# Side-chain swaps in a minibinder against a Rieske protein

Our target was a Rieske (2Fe-2S) protein from Planctomycetota.

Target sequence: MAAVNLIEATAVPTGQAAEVVANGRIFAVFNVDGQFRVIDGICPHAGGPLGKGMLRGNIVTCPWHGWQFNVESGHHCLNQRLCQKTYDSRVENNQVVIDLE

Starting minibinder: SLRRRRQYRIAKGLEAEAKSFVERWLRRFSKNPRDIYLDVFIEVSGKYVSVEVEARAKKMSTIRKRELFKAVRRKFAGVRKYGVEVNLIMLPD

Predicted starting complex, target first:
């Protein structure tokens, strides 16, 4: 496992989302009341950018077709069989950090 | 309406092509046909009538998924002017 710095924590204020490209992958980073949630940033529908979606509480809405996901669990809100990969994150030295395999 | 019926006819005519395009793409990287699931259906969403291709392939990398999403978008970009789109849904492995 390797630690990857995704984005400065202060660059993602509470209630905001960001798209981050790191290690050849796209991540979506969300600040939910001081808790940073990280999921795979590519919506399973048409590949829309979840990190550019609207965040309300734990729910992100994809800007392309309005699919909604819980950013903590990764699950699509209406079809629980659809689930984005989630990544445990931490803040170190003002960076949102995940561990990649 | 006349416009909606035209959209449906165009979408219906694309189902086989859309499914075949995704299948051919997936077979380049998944040689065992048992590792591939495909289905296709039509959905109406706002302004568009959409051909939805549902796909699953075992052990497909994130990079390849991104490439397939892009390939589908490029292949069928020209039908959007008729109020039709072709979308890929990548089901979890």
């Amino acid at each position: 496992m390797a630690a990857v710095n995704l984005i400065e924590a202060t660059a993602v204020p509470t209630g905001q989302a960001a798209e981050v490209v790191a290690n050849g992958r796209i991540f979506a980073v969300f600040n939910v009341d001081g808790q940073f949630r990280v999921i795979d940033g590519i919506c399973p529908h048409a590949g829309g950018p979840l990190g550019k979606g609207m965040l309300r509480g734990n729910i992100v809405t994809c800007p392309w077709h309005g699919w909604q996901f819980n950013v903590e669990s990764g699950h699509h809100c209406l079809n629980q069989r659809l689930c984005q990969k989630t990544y445990d994150s931490r803040v170190e030295n003002n960076q949102v950090v995940i561990d990649l395999e | 309406s006349l416009r909606r019926r035209r959209q449906y006819r165009i979408a219906k005519g694309l189902e086989a092509e859309a499914k075949s395009f995704v299948e051919r793409w997936l077979r380049r990287f998944s040689k065992n046909p048992r590792d591939i699931y495909l289905d296709v259906f039509i959905e109406v969403s706002g302004k568009y009538v959409s051909v939805e291709v549902e796909a699953r392939a075992k052990k497909m990398s994130t990079i390849r998924k991104r490439e397939l999403f892009k390939a589908v978008r490029r292949k069928f970009a020209g039908v959007r002017k008729y109020g039709v789109e072709v979308n890929l849904i990548m089901l979890p492995d």

Every structure and effect here was computed, by comparing predicted interfaces, and none was measured.

## S45→Q

We began with S45→Q in the binder's first strand, and predicted affinity stayed about level. Serine had made no steady target contact, and the longer glutamine only grazed the target's H45, H65 and W67. Mere proximity apparently added little, and the starting design remained the current lead.

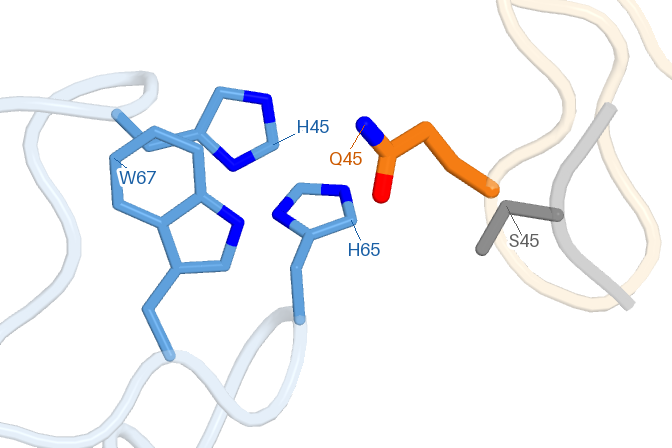
S45→Q beside target H45, H65 and W67, with the old side chain gray, the new one orange and target residues blue. Here and below, any dashes link polar atoms that lie close in one sampled model; the description keeps to bonds found in a majority of the models.

## F69→V

F69→V, in the binder's second helix, brought a predicted loss. The phenylalanine had rested against the target's I42, P44, A46 and G47, whereas the valine variant could not be placed with confidence. A short, branched side chain probably could not cover that nonpolar patch. We kept F69.

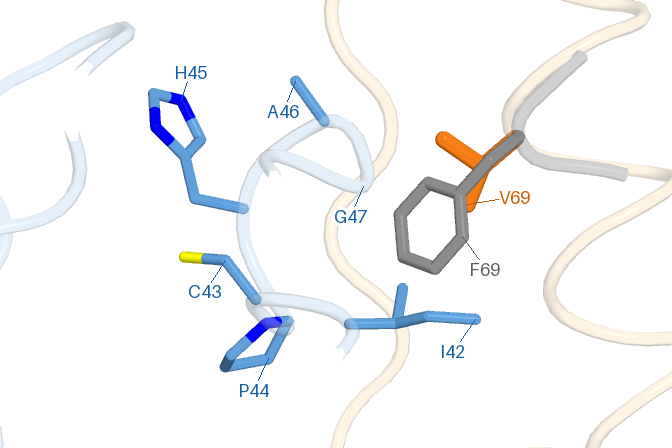
F69→V, with the variant laid onto the earlier design's pose, near target I42 through G47.

## R73→N

With R73→N, further along that helix, predicted affinity increased. Arginine had hydrogen-bonded to the backbone of target A46 and leaned on target W64. Asparagine kept the bond and gave up the packing. Perhaps a compact amide made that bond at less cost than a long, flexible, charged chain. This became the current lead.

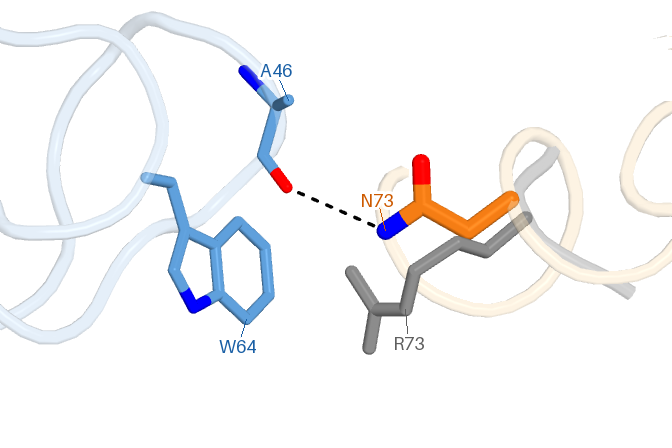
R73→N with target A46 and W64.

## E15→M and I63→T

Together, E15→M and I63→T gave a predicted gain, and both were carried forward. Binder position 15, in the first helix, had no steady target contact either way. Position 63, in the second, brushed target G24 before and after. The contacts did not explain the gain, and we could credit neither swap alone.

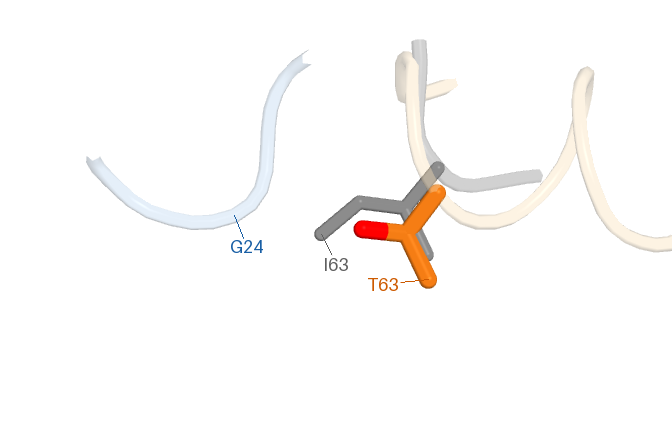
I63→T with target G24.

## T63→Y and L88→F

Predicted affinity decreased with T63→Y and L88→F, so both were dropped. Tyrosine lost the light touch on target G24. In the binder's third strand, position 88 kept its backbone hydrogen bond to the backbone of target A46. Either new ring might have been awkward to accommodate, but this round could not say which.

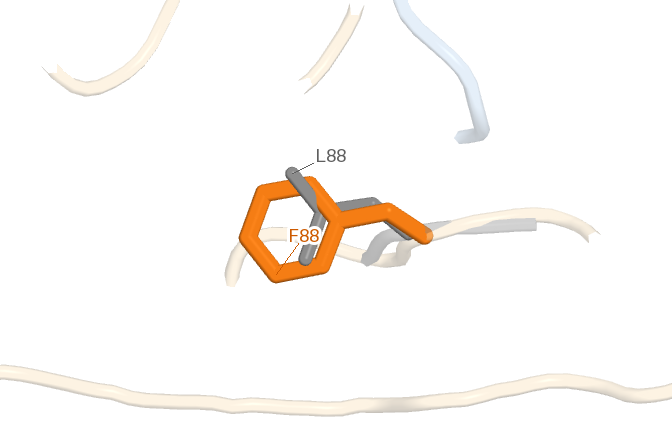
L88→F, with no target residue close enough to be drawn.

## E54→L

E54→L, in the binder's second strand, produced a large predicted loss and was set aside. Neither glutamate nor leucine made a steady target contact, so the contacts offered no explanation. Target R81 lay nearby, making a longer-range attraction to the glutamate one possibility.

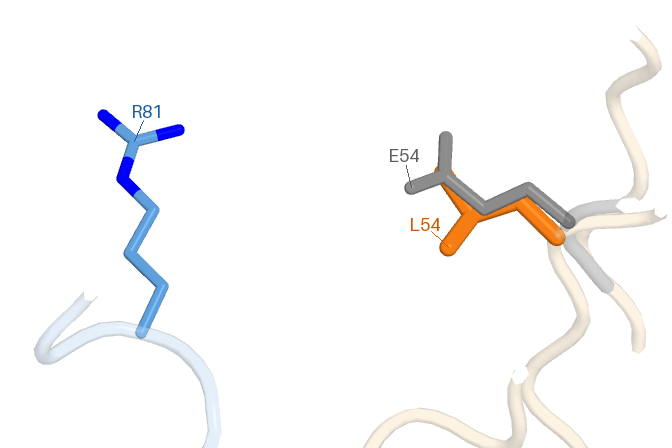
E54→L with target R81.

## F69→Y and N87→H

The pair F69→Y and N87→H sharply decreased predicted affinity. Tyrosine kept phenylalanine's packing and added a hydrogen bond to the backbone of target P44. In the third strand, histidine retained asparagine's packing on target H45 and A46, added packing on target H65, and hydrogen-bonded to both target histidines.

Meanwhile, the binder's E85 lost its hydrogen bond to target H65. The new contacts may have come at the expense of a better arrangement, though neither swap could be singled out. The current lead stood.

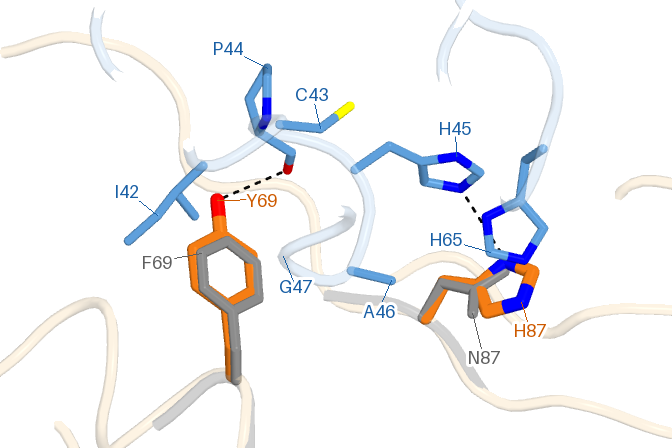
F69→Y and N87→H with target I42 through G47 and H65.

## E54→D

Back at position 54, E54→D also gave a large predicted loss. The binder's glutamate had no steady partner on the target, yet with aspartate there was no reliable pose. Since aspartate kept the charge, charge alone could not account for both results here. Reach or the local fold may have mattered too, and E54 stayed.

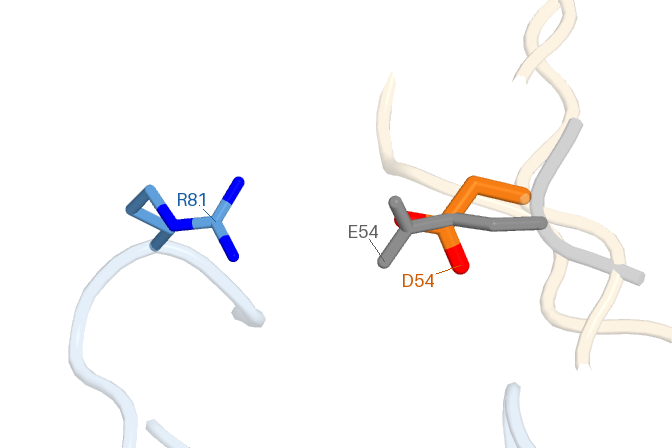
E54→D with target R81.

## T62→S and Y82→E

A predicted gain followed T62→S and Y82→E, both in the binder's second helix. Threonine had lightly touched target R25 and I42, while serine brushed only R25. Position 82 had no steady target contact in either form. The contacts left the reason open, and the pair entered the current lead together.

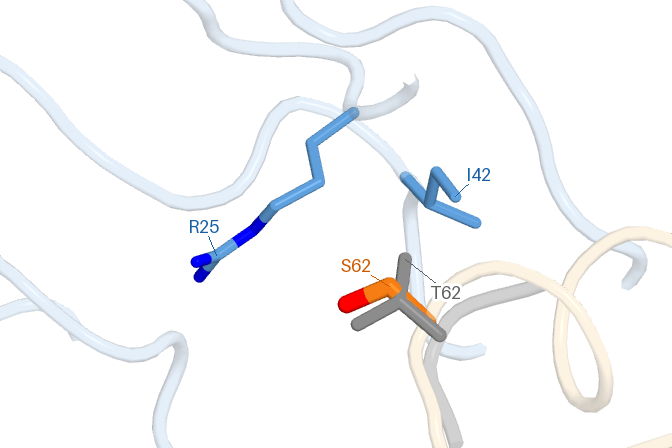
T62→S with target R25 and I42.

## E52→D and E85→K

Predicted affinity fell steeply with E52→D and E85→K. The binder's E52, in the second strand, had hydrogen-bonded to target H45, and its E85, in the third, to target H65. The variant had no dependable pose and was discarded. Aspartate shortened one side chain and lysine reversed the other's charge, so either could have disrupted a bond to histidine.

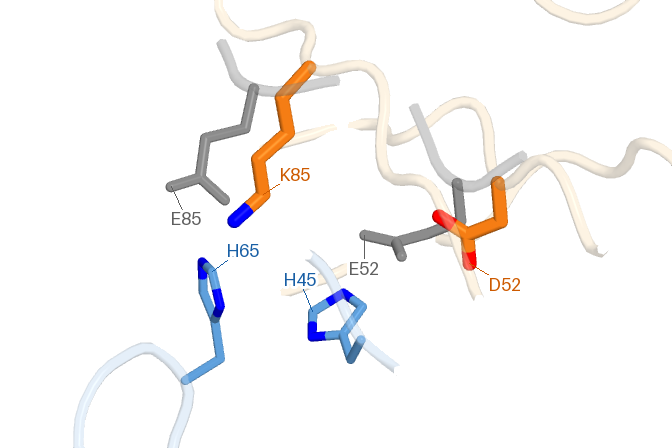
E52→D and E85→K with target H45 and H65.

## K65→H and I89→S

For K65→H and I89→S, the result was a large predicted loss. In the current lead, K65 on the second helix formed a salt bridge with target D40, and I89 on the third strand packed against target H45 and W67. The variant's placement was uncertain. A mostly neutral histidine would weaken the bridge, and serine would offer the rings little surface. We kept neither.

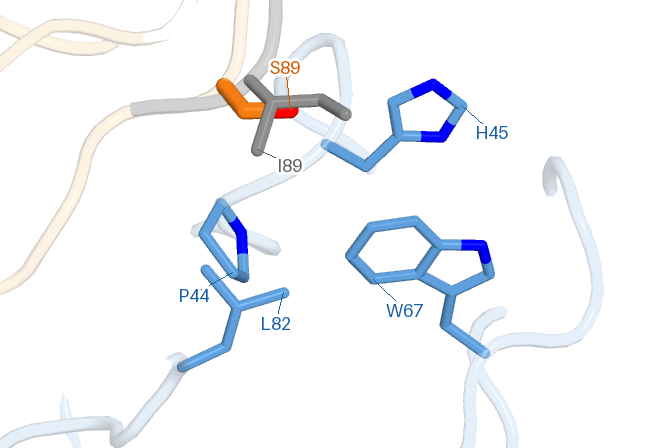
I89→S with target P44, H45, W67 and L82.

## F69→H and L88→F

Combining F69→H with L88→F greatly decreased predicted affinity. The binder's F69 had covered the nonpolar patch around target P44, and L88 had paired with the backbone of target A46, but now no convincing complex emerged. A smaller, more polar ring may have suited the patch poorly, although F88 had also featured in an earlier predicted loss. The current lead was unchanged.

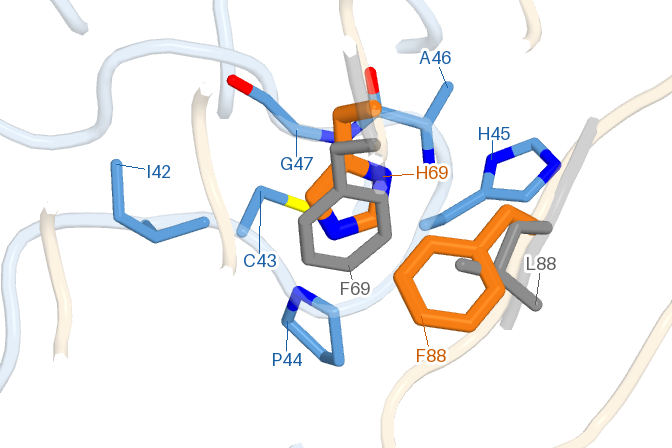
F69→H and L88→F with target I42 through G47.

## E52→Y and L88→W

E52→Y with L88→W led to a large predicted loss, and neither was retained. The original residues had hydrogen-bonded to target H45 and the A46 backbone, respectively, while the variant had no trustworthy pose. Tyrosine removed a carboxylate, and tryptophan may have crowded the binder's strand.

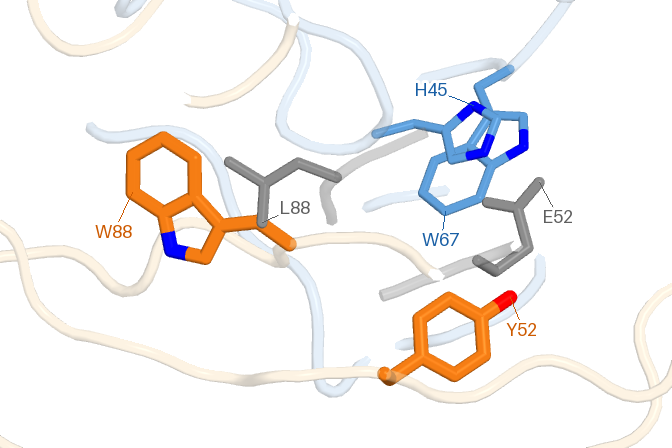
E52→Y and L88→W with target H45 and W67.

## R66→E and N73→P

Predicted affinity dropped heavily under R66→E and N73→P, both in the second helix. The binder's R66 had lain against target I26 and I42, and N73 had bonded to the backbone of target A46. No pose could be assigned confidently afterward. Glutamate may have fitted the isoleucines poorly, while proline cannot donate that hydrogen bond and tends to break helices. Both were left behind.

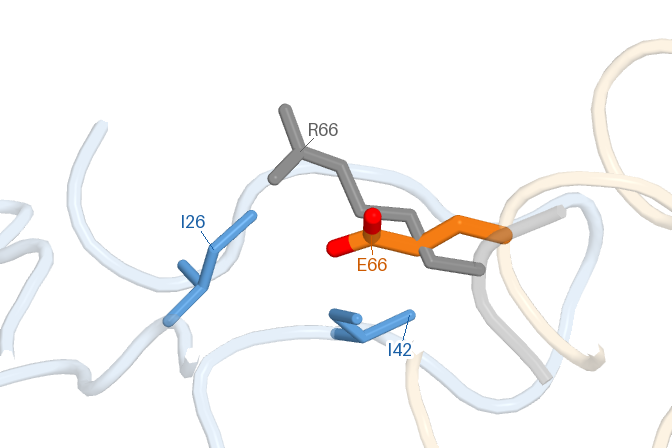
R66→E with target I26 and I42.

## E52→Q and L88→Y

A large predicted loss came with E52→Q and L88→Y. In place of the binder's bonds to target H45 and A46, we had only an uncertain pose. Glutamine preserved glutamate's length without its charge, hinting that the carboxylate mattered, but the ring at 88 could equally have been responsible. The current lead held.

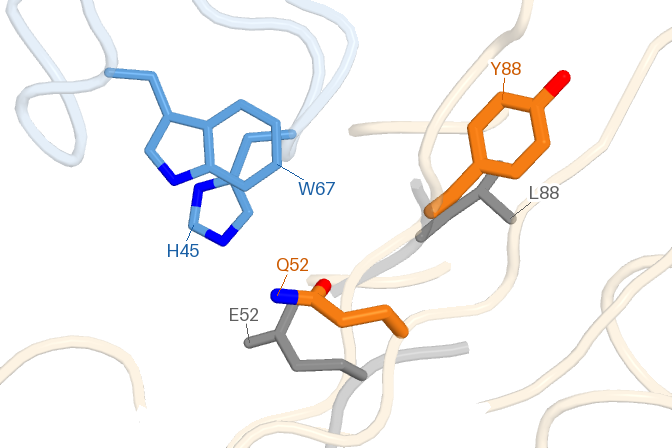
E52→Q and L88→Y with target H45 and W67.

## E52→H and P92→E

With E52→H and P92→E, predicted affinity decreased substantially. The binder's E52 had bonded to target H45, and P92, in a loop, had skimmed target R81 and L82. The variant lacked a reliable pose, perhaps from losing the carboxylate at 52 or proline's rigidity, and was not kept.

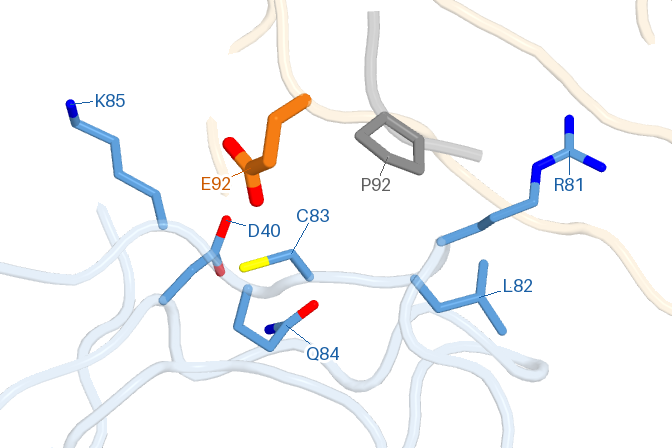
P92→E with target D40 and R81 through K85.

## R66→H

R66→H, on its own, increased predicted affinity and became the current lead. Histidine packed against target I26 and I42, just as arginine had. The partners were unchanged, so we could only infer that a compact, largely neutral ring suited those nonpolar side chains better.

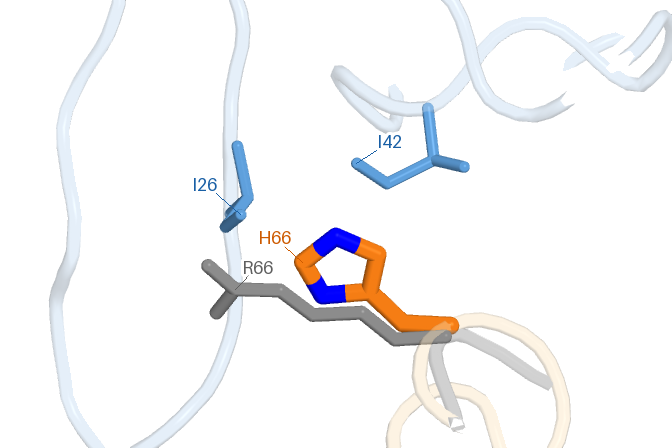
R66→H with target I26 and I42.

## E15→M, T62→S, I63→T, R66→H, R73→N and Y82→E

The best design overall carried these swaps, with a large predicted gain over the start and a confidently modelled interface.

Final minibinder: SLRRRRQYRIAKGLMAEAKSFVERWLRRFSKNPRDIYLDVFIEVSGKYVSVEVEARAKKMSSTRKHELFKAVNRKFAGVRKEGVEVNLIMLPD

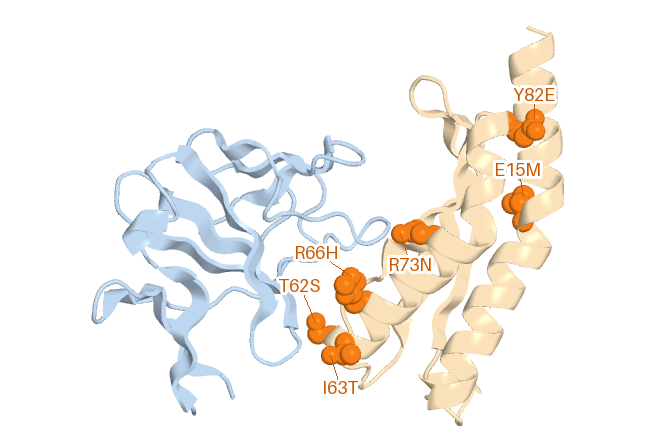
The whole final complex, with the target pale blue, the binder pale orange and side chains that differ from the start as orange spheres.

So what did this target want? The predictions favored a binder strand running along its P44–A46 loop, with the backbones of binder L88 and M90 bonded to target A46 and P44. Alongside, binder N87 packed on target H45 and A46, I89 supplied nonpolar bulk against H45 and W67, and P92 rested on R81 and L82. Binder glutamates at 52 and 85 hydrogen-bonded to target H45 and H65.

On the binder's helix, the predictions favored phenylalanine at 69 over the target's nonpolar patch, and compact residues in place of arginines: histidine at 66 against the isoleucines and asparagine at 73 for the A46 backbone.

They argued against shrinking binder F69 to valine or replacing E54, despite its lack of steady contacts. Replacing E52, putting a ring at 88 or putting proline in the helix also accompanied predicted losses, though only in paired swaps. And extra contacts alone did not guarantee a predicted gain.